# Editing an antibody against a bacterial DUF4160 protein

The target is a bacterial protein containing DUF4160, a domain of unknown function.

Target sequence: MPTVLREKGYRFFFFSLDWQEPIHIHIERGDSYAKFWLNPISLARSKGFKSFELNEIYSIIESNQKLFEEKWHEHFSNKG

The binder is an antibody Fv, starting from: VH: EVQLVESGGGLIQPGGSLRLSCAASGLTLNRNALHWVRQAPGKGLEWVSVLFSLGDTFYADSVKGRFTISRNNSKNTLYLQMNSLRAEDTAIYYCARSVYMYLDSWGQGTLVTVSS VL: DIQMTQSPSSVSASVGDRVTITCRASQGINSRLAWYQQKPGKAPQLLIYAASNLYSGVPPRFSGSGSGTDFTLTITSLQPEDFASYYCQQLYNFLRQTFGGGTKVEIK

Folding the sequences together gives this model.
Amino acid sequence: MPTVLREKGYRFFFFSLDWQEPIHIHIERGDSYAKFWLNPISLARSKGFKSFELNEIYSIIESNQKLFEEKWHEHFSNKG
Amino acid sequence: EVQLVESGGGLIQPGGSLRLSCAASGLTLNRNALHWVRQAPGKGLEWVSVLFSLGDTFYADSVKGRFTISRNNSKNTLYLQMNSLRAEDTAIYYCARSVYMYLDSWGQGTLVTVSS
Amino acid sequence: DIQMTQSPSSVSASVGDRVTITCRASQGINSRLAWYQQKPGKAPQLLIYAASNLYSGVPPRFSGSGSGTDFTLTITSLQPEDFASYYCQQLYNFLRQTFGGGTKVEIK
Repeated sequence: MPTVLREKGYRFFFFSLDWQEPIHIHIERGDSYAKFWLNPISLARSKGFKSFELNEIYSIIESNQKLFEEKWHEHFSNKG
Repeated sequence: EVQLVESGGGLIQPGGSLRLSCAASGLTLNRNALHWVRQAPGKGLEWVSVLFSLGDTFYADSVKGRFTISRNNSKNTLYLQMNSLRAEDTAIYYCARSVYMYLDSWGQGTLVTVSS
Repeated sequence: DIQMTQSPSSVSASVGDRVTITCRASQGINSRLAWYQQKPGKAPQLLIYAASNLYSGVPPRFSGSGSGTDFTLTITSLQPEDFASYYCQQLYNFLRQTFGGGTKVEIK
């Protein structure tokens, strides 16, 4: 599961078997987890994060949307 | 084209319950965030609730614990279950879809009146 | 919650006038602000997103500006169809969104 970005203790990553889903990113920190769609950016689901943390994660995704989209396409062209 | 059609409004006494529906077309609920927004007669807009695409829900403080947002994906329908209704819940209730959190598609609204 | 203070609450204007509506957030919200138009008896419609971007089909006489806490909606030449109520909305806390109190633009 490749890490795309680490920021403020959050790990942003893809699952290897996500190729059939719309473009998205997974986030973890400790026991907390979230999934966001990337186009448009929208919360898909969350476990354990407080509201302020989800807003912080949203801001990081918004600032890095182009990077995450580029890395998604690289990852699912079988370049690992 | 996205279309959202609310129904289920009516007159109810304080303390009663009512379920609103929002039939969606041109989108799927498991890929979109859907909201309820209300407007008391002659007043401004008040955000009520959101349901995100994979099931997470959030509520305004004024309705938390009394209202429940939900959906049926096979019917492509969003619901708002309203319990313990109060006079201040009297409003037109809109359902709306968000893109990048901005409410770009709205239904026509359904009127809920809570009075004795 | 983030409070959105909108002013004026109403304005009387004539066709062709320039109308300015302001919205102030109780904390910094970056540019996460939308403007909506609501004509009498109708649902709101999105006008402007991300503080300054016109939504599809919105006439260029509408413009939005601002960031942080202070935001402005401007109509540069008021048309008959622009007599409506206008609302700002903060999206910074996307889990607990709030609207301004609204501004009614009326014919003089």

The site spans strand residues Lys35 to Trp37 and Leu43 to Ser46, loop residues including Pro40, and a helical face from Ser51 to Glu62. Numbering is sequential along each chain, not an antibody scheme. Antibody residues are labelled VH or VL; unlabelled residues are the target's.

Every structure here is a computed model, and every binding outcome is a prediction drawn from those models. Each mutant is built on, and compared with, the best design so far: the incumbent.

## Mutant 1: VH D56G, VL F94M

Q: VH Asp56 lies against Arg45 and hydrogen-bonds to the Ser46 backbone. VL Phe94 nestles among Phe36, Leu54, Asn55 and Tyr58. What do glycine and methionine do here?

A: They are predicted to be severely damaging, and no reliable complex emerges. Losing either the aspartate's hydrogen bond or the aromatic ring could be responsible.

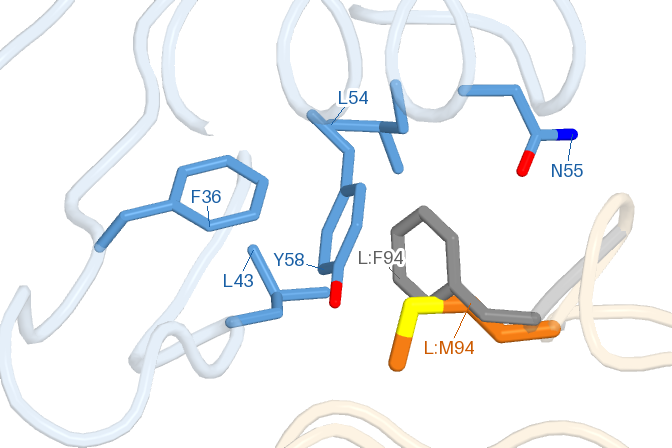
VL F94M laid onto the earlier pose near Phe36, Leu54 and Tyr58, with the old side chain gray, the new one orange and target residues blue. Each close-up shows one of several predicted models, with close polar atoms joined by dashes; the text goes by what most predictions agree on, which may be fewer bonds.

## Mutant 2: VH S53G, VL R32G

Q: VH Ser53 hydrogen-bonds to Trp37. VL Arg32 touches Tyr58, hydrogen-bonds to Ser59 and forms a salt bridge with Glu62. What if both become glycine?

A: The result is a large predicted loss, with no trustworthy pose. Removing polar contacts from both sides of the site is the likely cause.

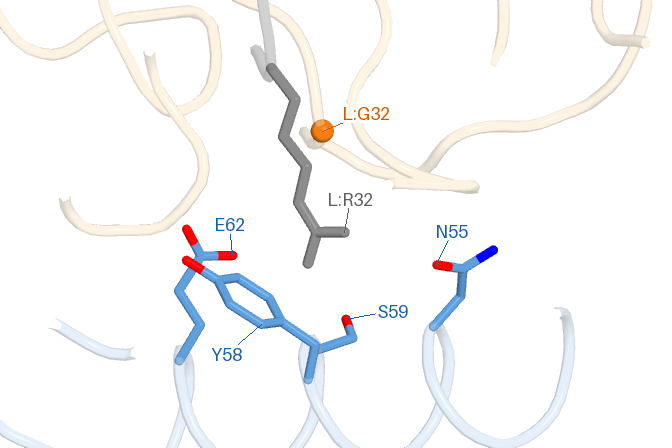
VL R32G with Tyr58, Ser59 and Glu62.

## Mutant 3: VH L54E, VH D56P

Q: VH Leu54 rests on Trp37, Ala44 and Arg45, pairing backbones with Ala44. VH Asp56 bonds to Ser46. How do glutamate and proline compare?

A: The pair is predicted to be advantageous and becomes the incumbent. VH Glu54 keeps the backbone pairing and adds a salt bridge to Lys35, while VH Pro56 covers Ala44, Arg45 and Ser46. Charge matching and a stiffer loop may outweigh the nearby negative Glu21 and the lost hydrogen bonds to Ser46 and, from VH Tyr100, to Asn39.

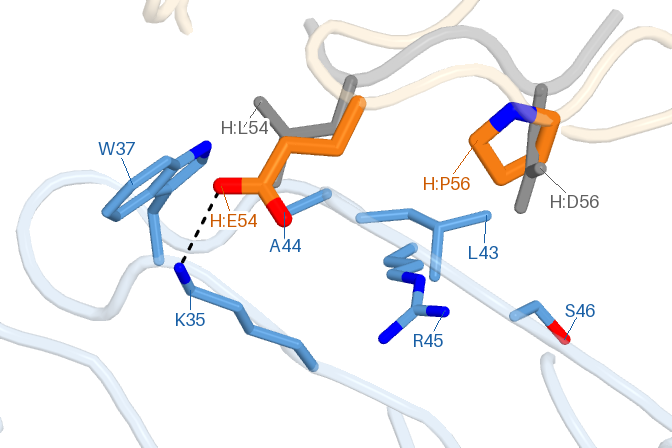
VH L54E and D56P with Lys35, Ala44, Arg45 and Ser46.

## Mutant 4: VH Y100Q, VL R32K, VL Y92K

Q: VH Tyr100 touches Pro40, VL Arg32 engages Tyr58, Ser59 and Glu62, and VL Tyr92 grazes Asn55. What comes of a glutamine and two lysines?

A: A predicted gain, and all three edits carry forward. VH Gln100 still touches Pro40, VL Lys32 keeps Tyr58 and the salt bridge but not Ser59, and VL Lys92 brushes Asn55 and Ser59. VH Phe58 now reaches Leu54. These modest shifts don't clearly explain the gain.

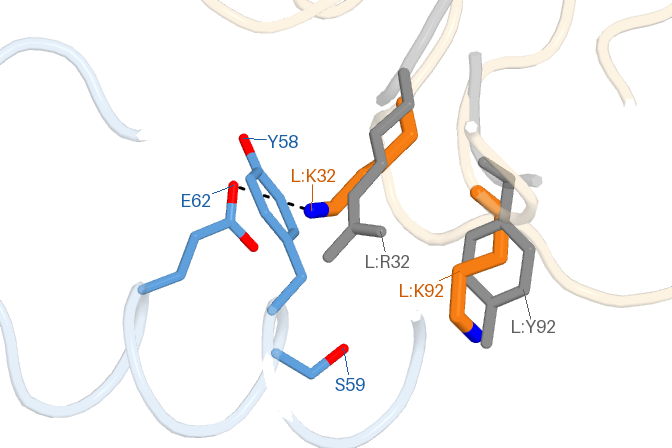
VL R32K and Y92K with Tyr58, Ser59 and Glu62.

## Mutant 5: VH S53N, VH F58Y, VL N93D

Q: VH Ser53 bonds to Trp37, VH Phe58 leans on Leu54, and VL Asn93 hydrogen-bonds to Asn55. How do three similar replacements fare?

A: They are predicted to be deleterious. VH Asn53 and VL Asp93 keep those bonds, and the latter adds one to Ser51, but VH Tyr58 only skims the target. Looser hydrophobic packing may cost more than the new bond repays.

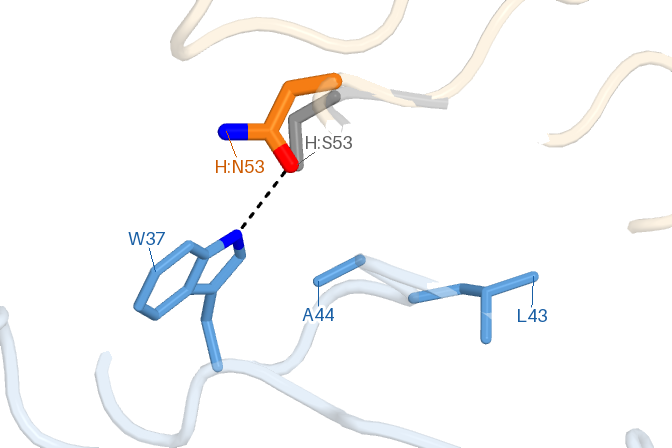
VH S53N with Trp37, Leu43 and Ala44.

## Mutant 6: VH P56Q, VL N93Q

Q: VH Pro56 covers Ala44 to Ser46, and VL Asn93 bonds to Asn55. What about glutamine at both?

A: Predicted binding weakens. VH Gln56 bonds to the Ser46 backbone but leaves Ala44 and Arg45. VL Gln93 hardly reaches Asn55, and VL Phe94 loses its Leu43 contact and its backbone bond to Asn55. The longer amide may unsettle this VL loop.

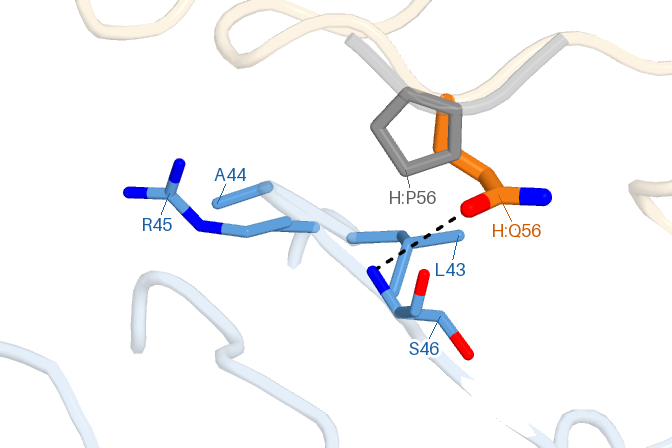
VH P56Q with Leu43, Ala44, Arg45 and Ser46.

## Mutant 7: VH E54W, VH M101I, VL N93L

Q: In the incumbent, VH Glu54 forms salt bridges with Lys35 and Arg45, VH Met101 touches Tyr58, and VL Asn93 bonds to Asn55. What happens with these hydrophobic replacements?

A: The predicted loss is large, and the model finds no convincing pose. Tryptophan and leucine cannot reproduce the salt bridges and amide hydrogen bond, which plausibly matters.

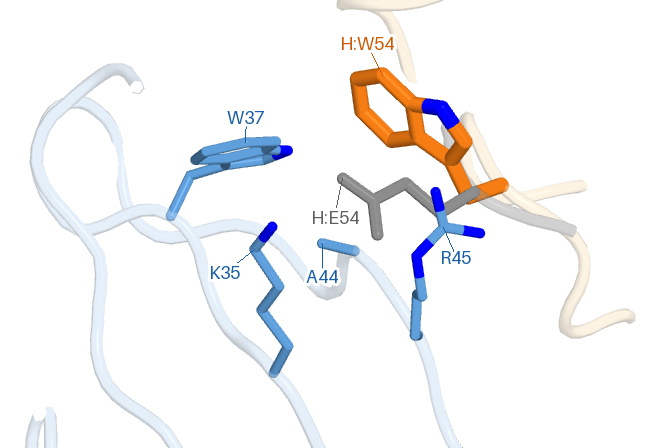
VH E54W with Lys35, Trp37 and Arg45.

## Mutant 8: VH N30I, VH S53Y, VL F94N

Q: VH Asn30, through its backbone, and VH Ser53 both bond to Trp37. VL Phe94 sits among Phe36, Leu43, Leu54 and Tyr58. How does the trio of edits do?

A: It is predicted to be strongly deleterious, leaving the binding mode uncertain. Tyrosine may crowd Trp37, and asparagine seems a poor match for a hydrophobic patch.

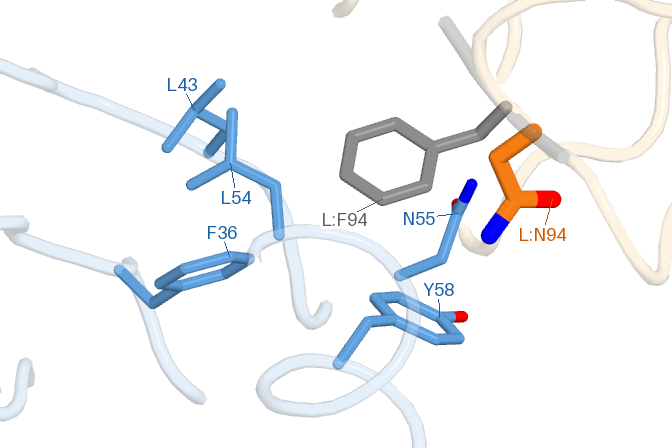
VL F94N with Phe36, Leu43, Leu54 and Tyr58.

## Mutant 9: VH S53Y, VL N93Y, VL F94L

Q: VH Ser53 bonds to Trp37, while VL Asn93 and VL Phe94 hold the helix around Asn55. What do two tyrosines and a leucine bring?

A: A steep predicted loss, without a dependable complex. Bulky rings may not fit where small polar side chains made hydrogen bonds, though the leucine could also contribute.

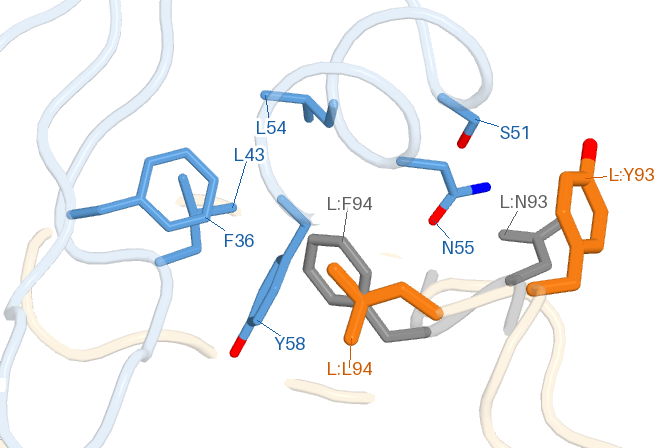
VL F94L and N93Y with Phe36, Leu54, Asn55 and Tyr58.

## Mutant 10: VH F52I, VL N93L, VL L95W

Q: VH Phe52 rests on Leu43, VL Asn93 bonds to Asn55, and VL Leu95 meets Ser51 and Leu54. What does reshaping these contacts do?

A: It is predicted to be very damaging, and no pose is credible. Leucine forfeits the amide's hydrogen bond and tryptophan may be too large, but the edits can't be separated.

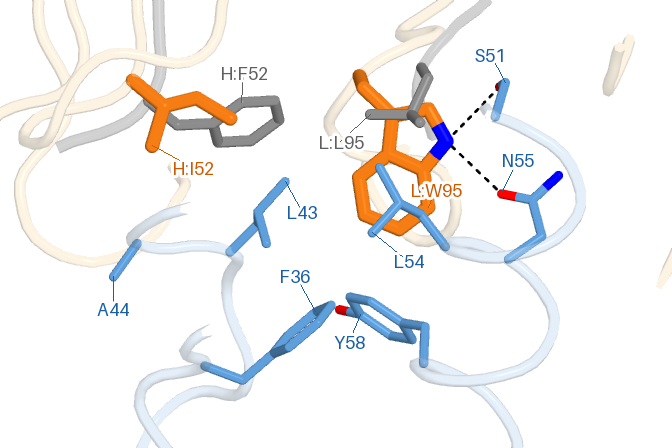
VL L95W and VH F52I with Leu43, Ser51 and Leu54.

## Mutant 11: VH R31L, VH F52V, VL N93T

Q: VH Arg31 touches Pro22 and bonds to the Asn39 backbone, VH Phe52 covers Leu43, and VL Asn93 pairs with Asn55. What if all three get smaller?

A: Predicted binding falls sharply, and the antibody cannot be placed reliably. Valine and threonine may fall short of Leu43 and Asn55.

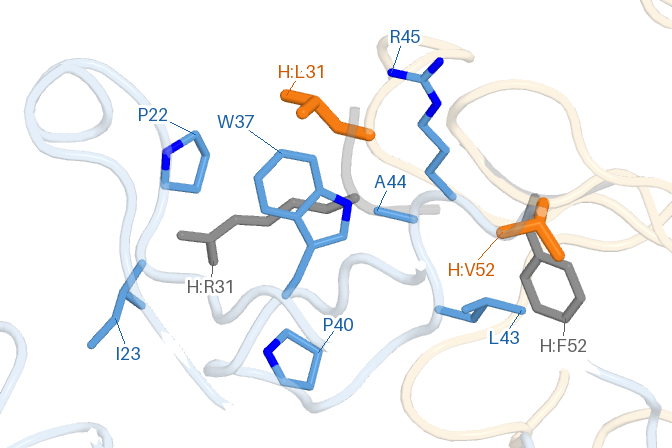
VH R31L and F52V with Pro22, Trp37 and Leu43.

## Mutant 12: VL F94L, VL L95I

Q: VL Phe94 spans Phe36, Leu43, Leu54, Asn55 and Tyr58, and VL Leu95 meets Ser51 and Leu54. How do leucine and isoleucine compare?

A: They are predicted to be damaging, though a pose survives. VL Leu94 keeps Phe36, Leu43, Tyr58 and the backbone bond to Asn55, and VL Ile95 keeps Ser51. Neither reaches Leu54, suggesting that shape matters as well as hydrophobicity.

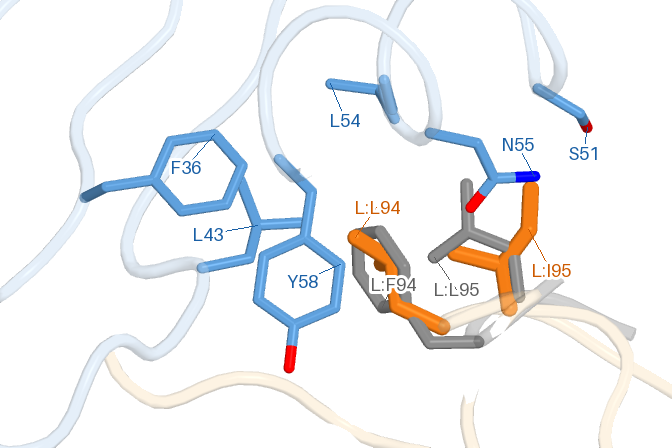
VL F94L and L95I with Phe36, Ser51, Leu54 and Tyr58.

## Mutant 13: VH R31K, VH S53T, VH M101G

Q: VH Arg31 contacts Pro22 and Asn39, VH Ser53 bonds to Trp37, and VH Met101 touches Tyr58. What follows from lysine, threonine and glycine?

A: The set is predicted to be beneficial and becomes the incumbent. VH Thr53 keeps the Trp37 bond, while VH Lys31 and VH Gly101 make no lasting contact. The contacts don't explain the gain, but the old arginine and methionine appear dispensable.

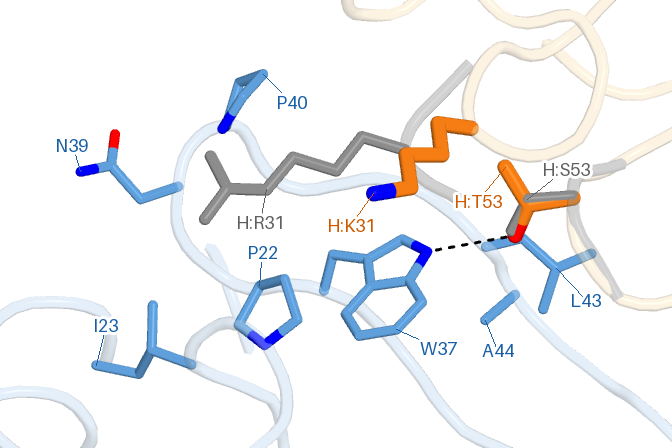
VH S53T and R31K with Pro22, Trp37 and Asn39.

## Mutant 14: VH F58M, VH Q100H

Q: VH Phe58 lies against Leu43 and Leu54, and VH Gln100 against Pro40. Where do methionine and histidine lead?

A: To a predicted loss. VH His100 still touches Pro40, but VH Met58 merely grazes Ser51. As with tyrosine in mutant 5, weakened packing at VH 58 is the likelier cause.

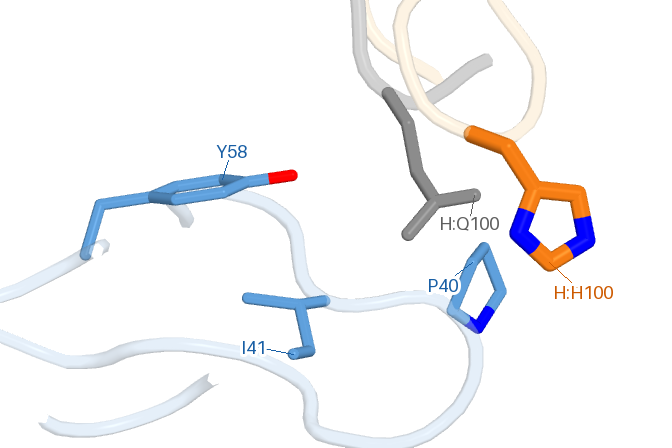
VH Q100H with Pro40, Ile41 and Tyr58.

## Mutant 15: VH Y102R, VL Q97L

Q: Neither VH Tyr102 nor VL Gln97 contacts the target consistently. What do arginine and leucine change?

A: They are predicted to be advantageous, and both are kept. Neither makes steady contact, but VH Gln100 gains a hydrogen bond to Tyr58. The effect is presumably indirect, perhaps through loop positioning.

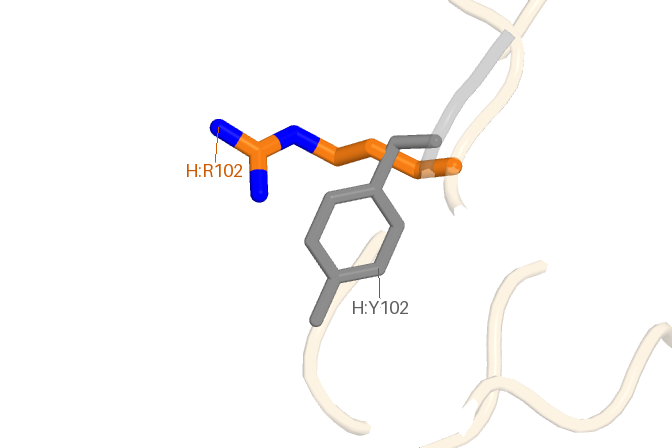
VH Y102R, with no target residue close enough to draw.

## Mutant 16: VH E54L, VH P56N, VL N93E

Q: VH Glu54 pairs with Lys35 and Arg45, VH Pro56 covers Leu43 to Ser46, and VL Asn93 bonds to Asn55. How does restoring leucine fare alongside asparagine and glutamate?

A: The combination is predicted to be strongly deleterious. VH Leu54 retains the Ala44 backbone pairing, and VH Asn56 bonds to Ser46. However, the salt bridges vanish, as do the hydrogen bonds from VL 93 to Asn55 and VH Gln100 to Tyr58, which together probably account for the loss.

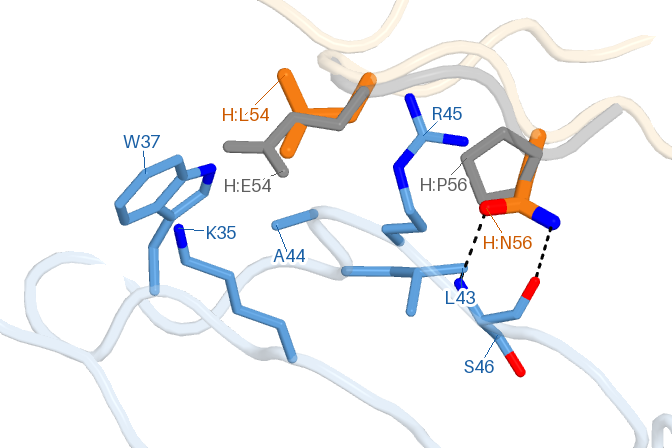
VH E54L and P56N with Lys35, Ala44, Arg45 and Ser46.

## The final design

Mutant 15 is the best overall, with a confidently modelled interface and a large predicted gain over the start. It carries VH R31K, S53T, L54E, D56P, Y100Q, M101G and Y102R, plus VL R32K, Y92K and Q97L.

Final sequence: VH: EVQLVESGGGLIQPGGSLRLSCAASGLTLNKNALHWVRQAPGKGLEWVSVLFTEGPTFYADSVKGRFTISRNNSKNTLYLQMNSLRAEDTAIYYCARSVQGRLDSWGQGTLVTVSS VL: DIQMTQSPSSVSASVGDRVTITCRASQGINSKLAWYQQKPGKAPQLLIYAASNLYSGVPPRFSGSGSGTDFTLTITSLQPEDFASYYCQQLKNFLRLTFGGGTKVEIK

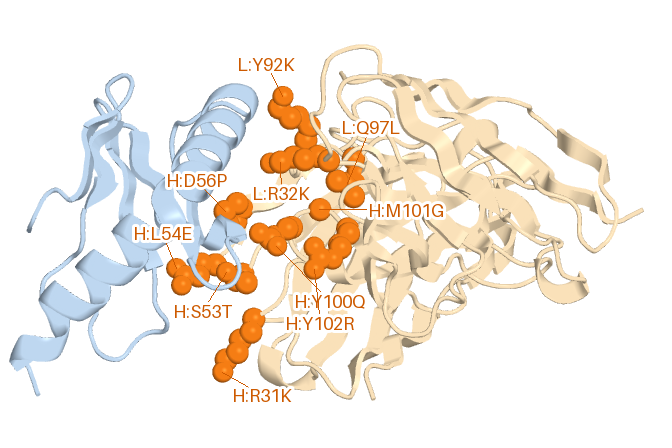
The final complex, with the target pale blue, the binder pale orange and the changed side chains as orange spheres.

## What this target wants

Every mutant combines edits, so these preferences are inferences.

Along the strands, the predictions favor glutamate at VH 54 facing Lys35 and Arg45, proline at VH 56, and a small hydroxyl side chain at VH 53 for Trp37. On the helix, they favor a positive charge at VL 32 for Glu62, asparagine at VL 93 for Asn55, and glutamine at VH 100 reaching Tyr58 from beside Pro40.

The hydrophobic patch of Phe36, Leu43, Leu54 and Tyr58 is predicted to be best served by phenylalanines at VH 52, VH 58 and VL 94, with leucine at VL 95.

The predictions disfavor replacing those phenylalanines, putting a ring at VH 53, or giving up the charges at VH 54 and VL 32. Every mutant that changes VL Asn93 also shows a predicted loss, even when the replacement is chemically similar.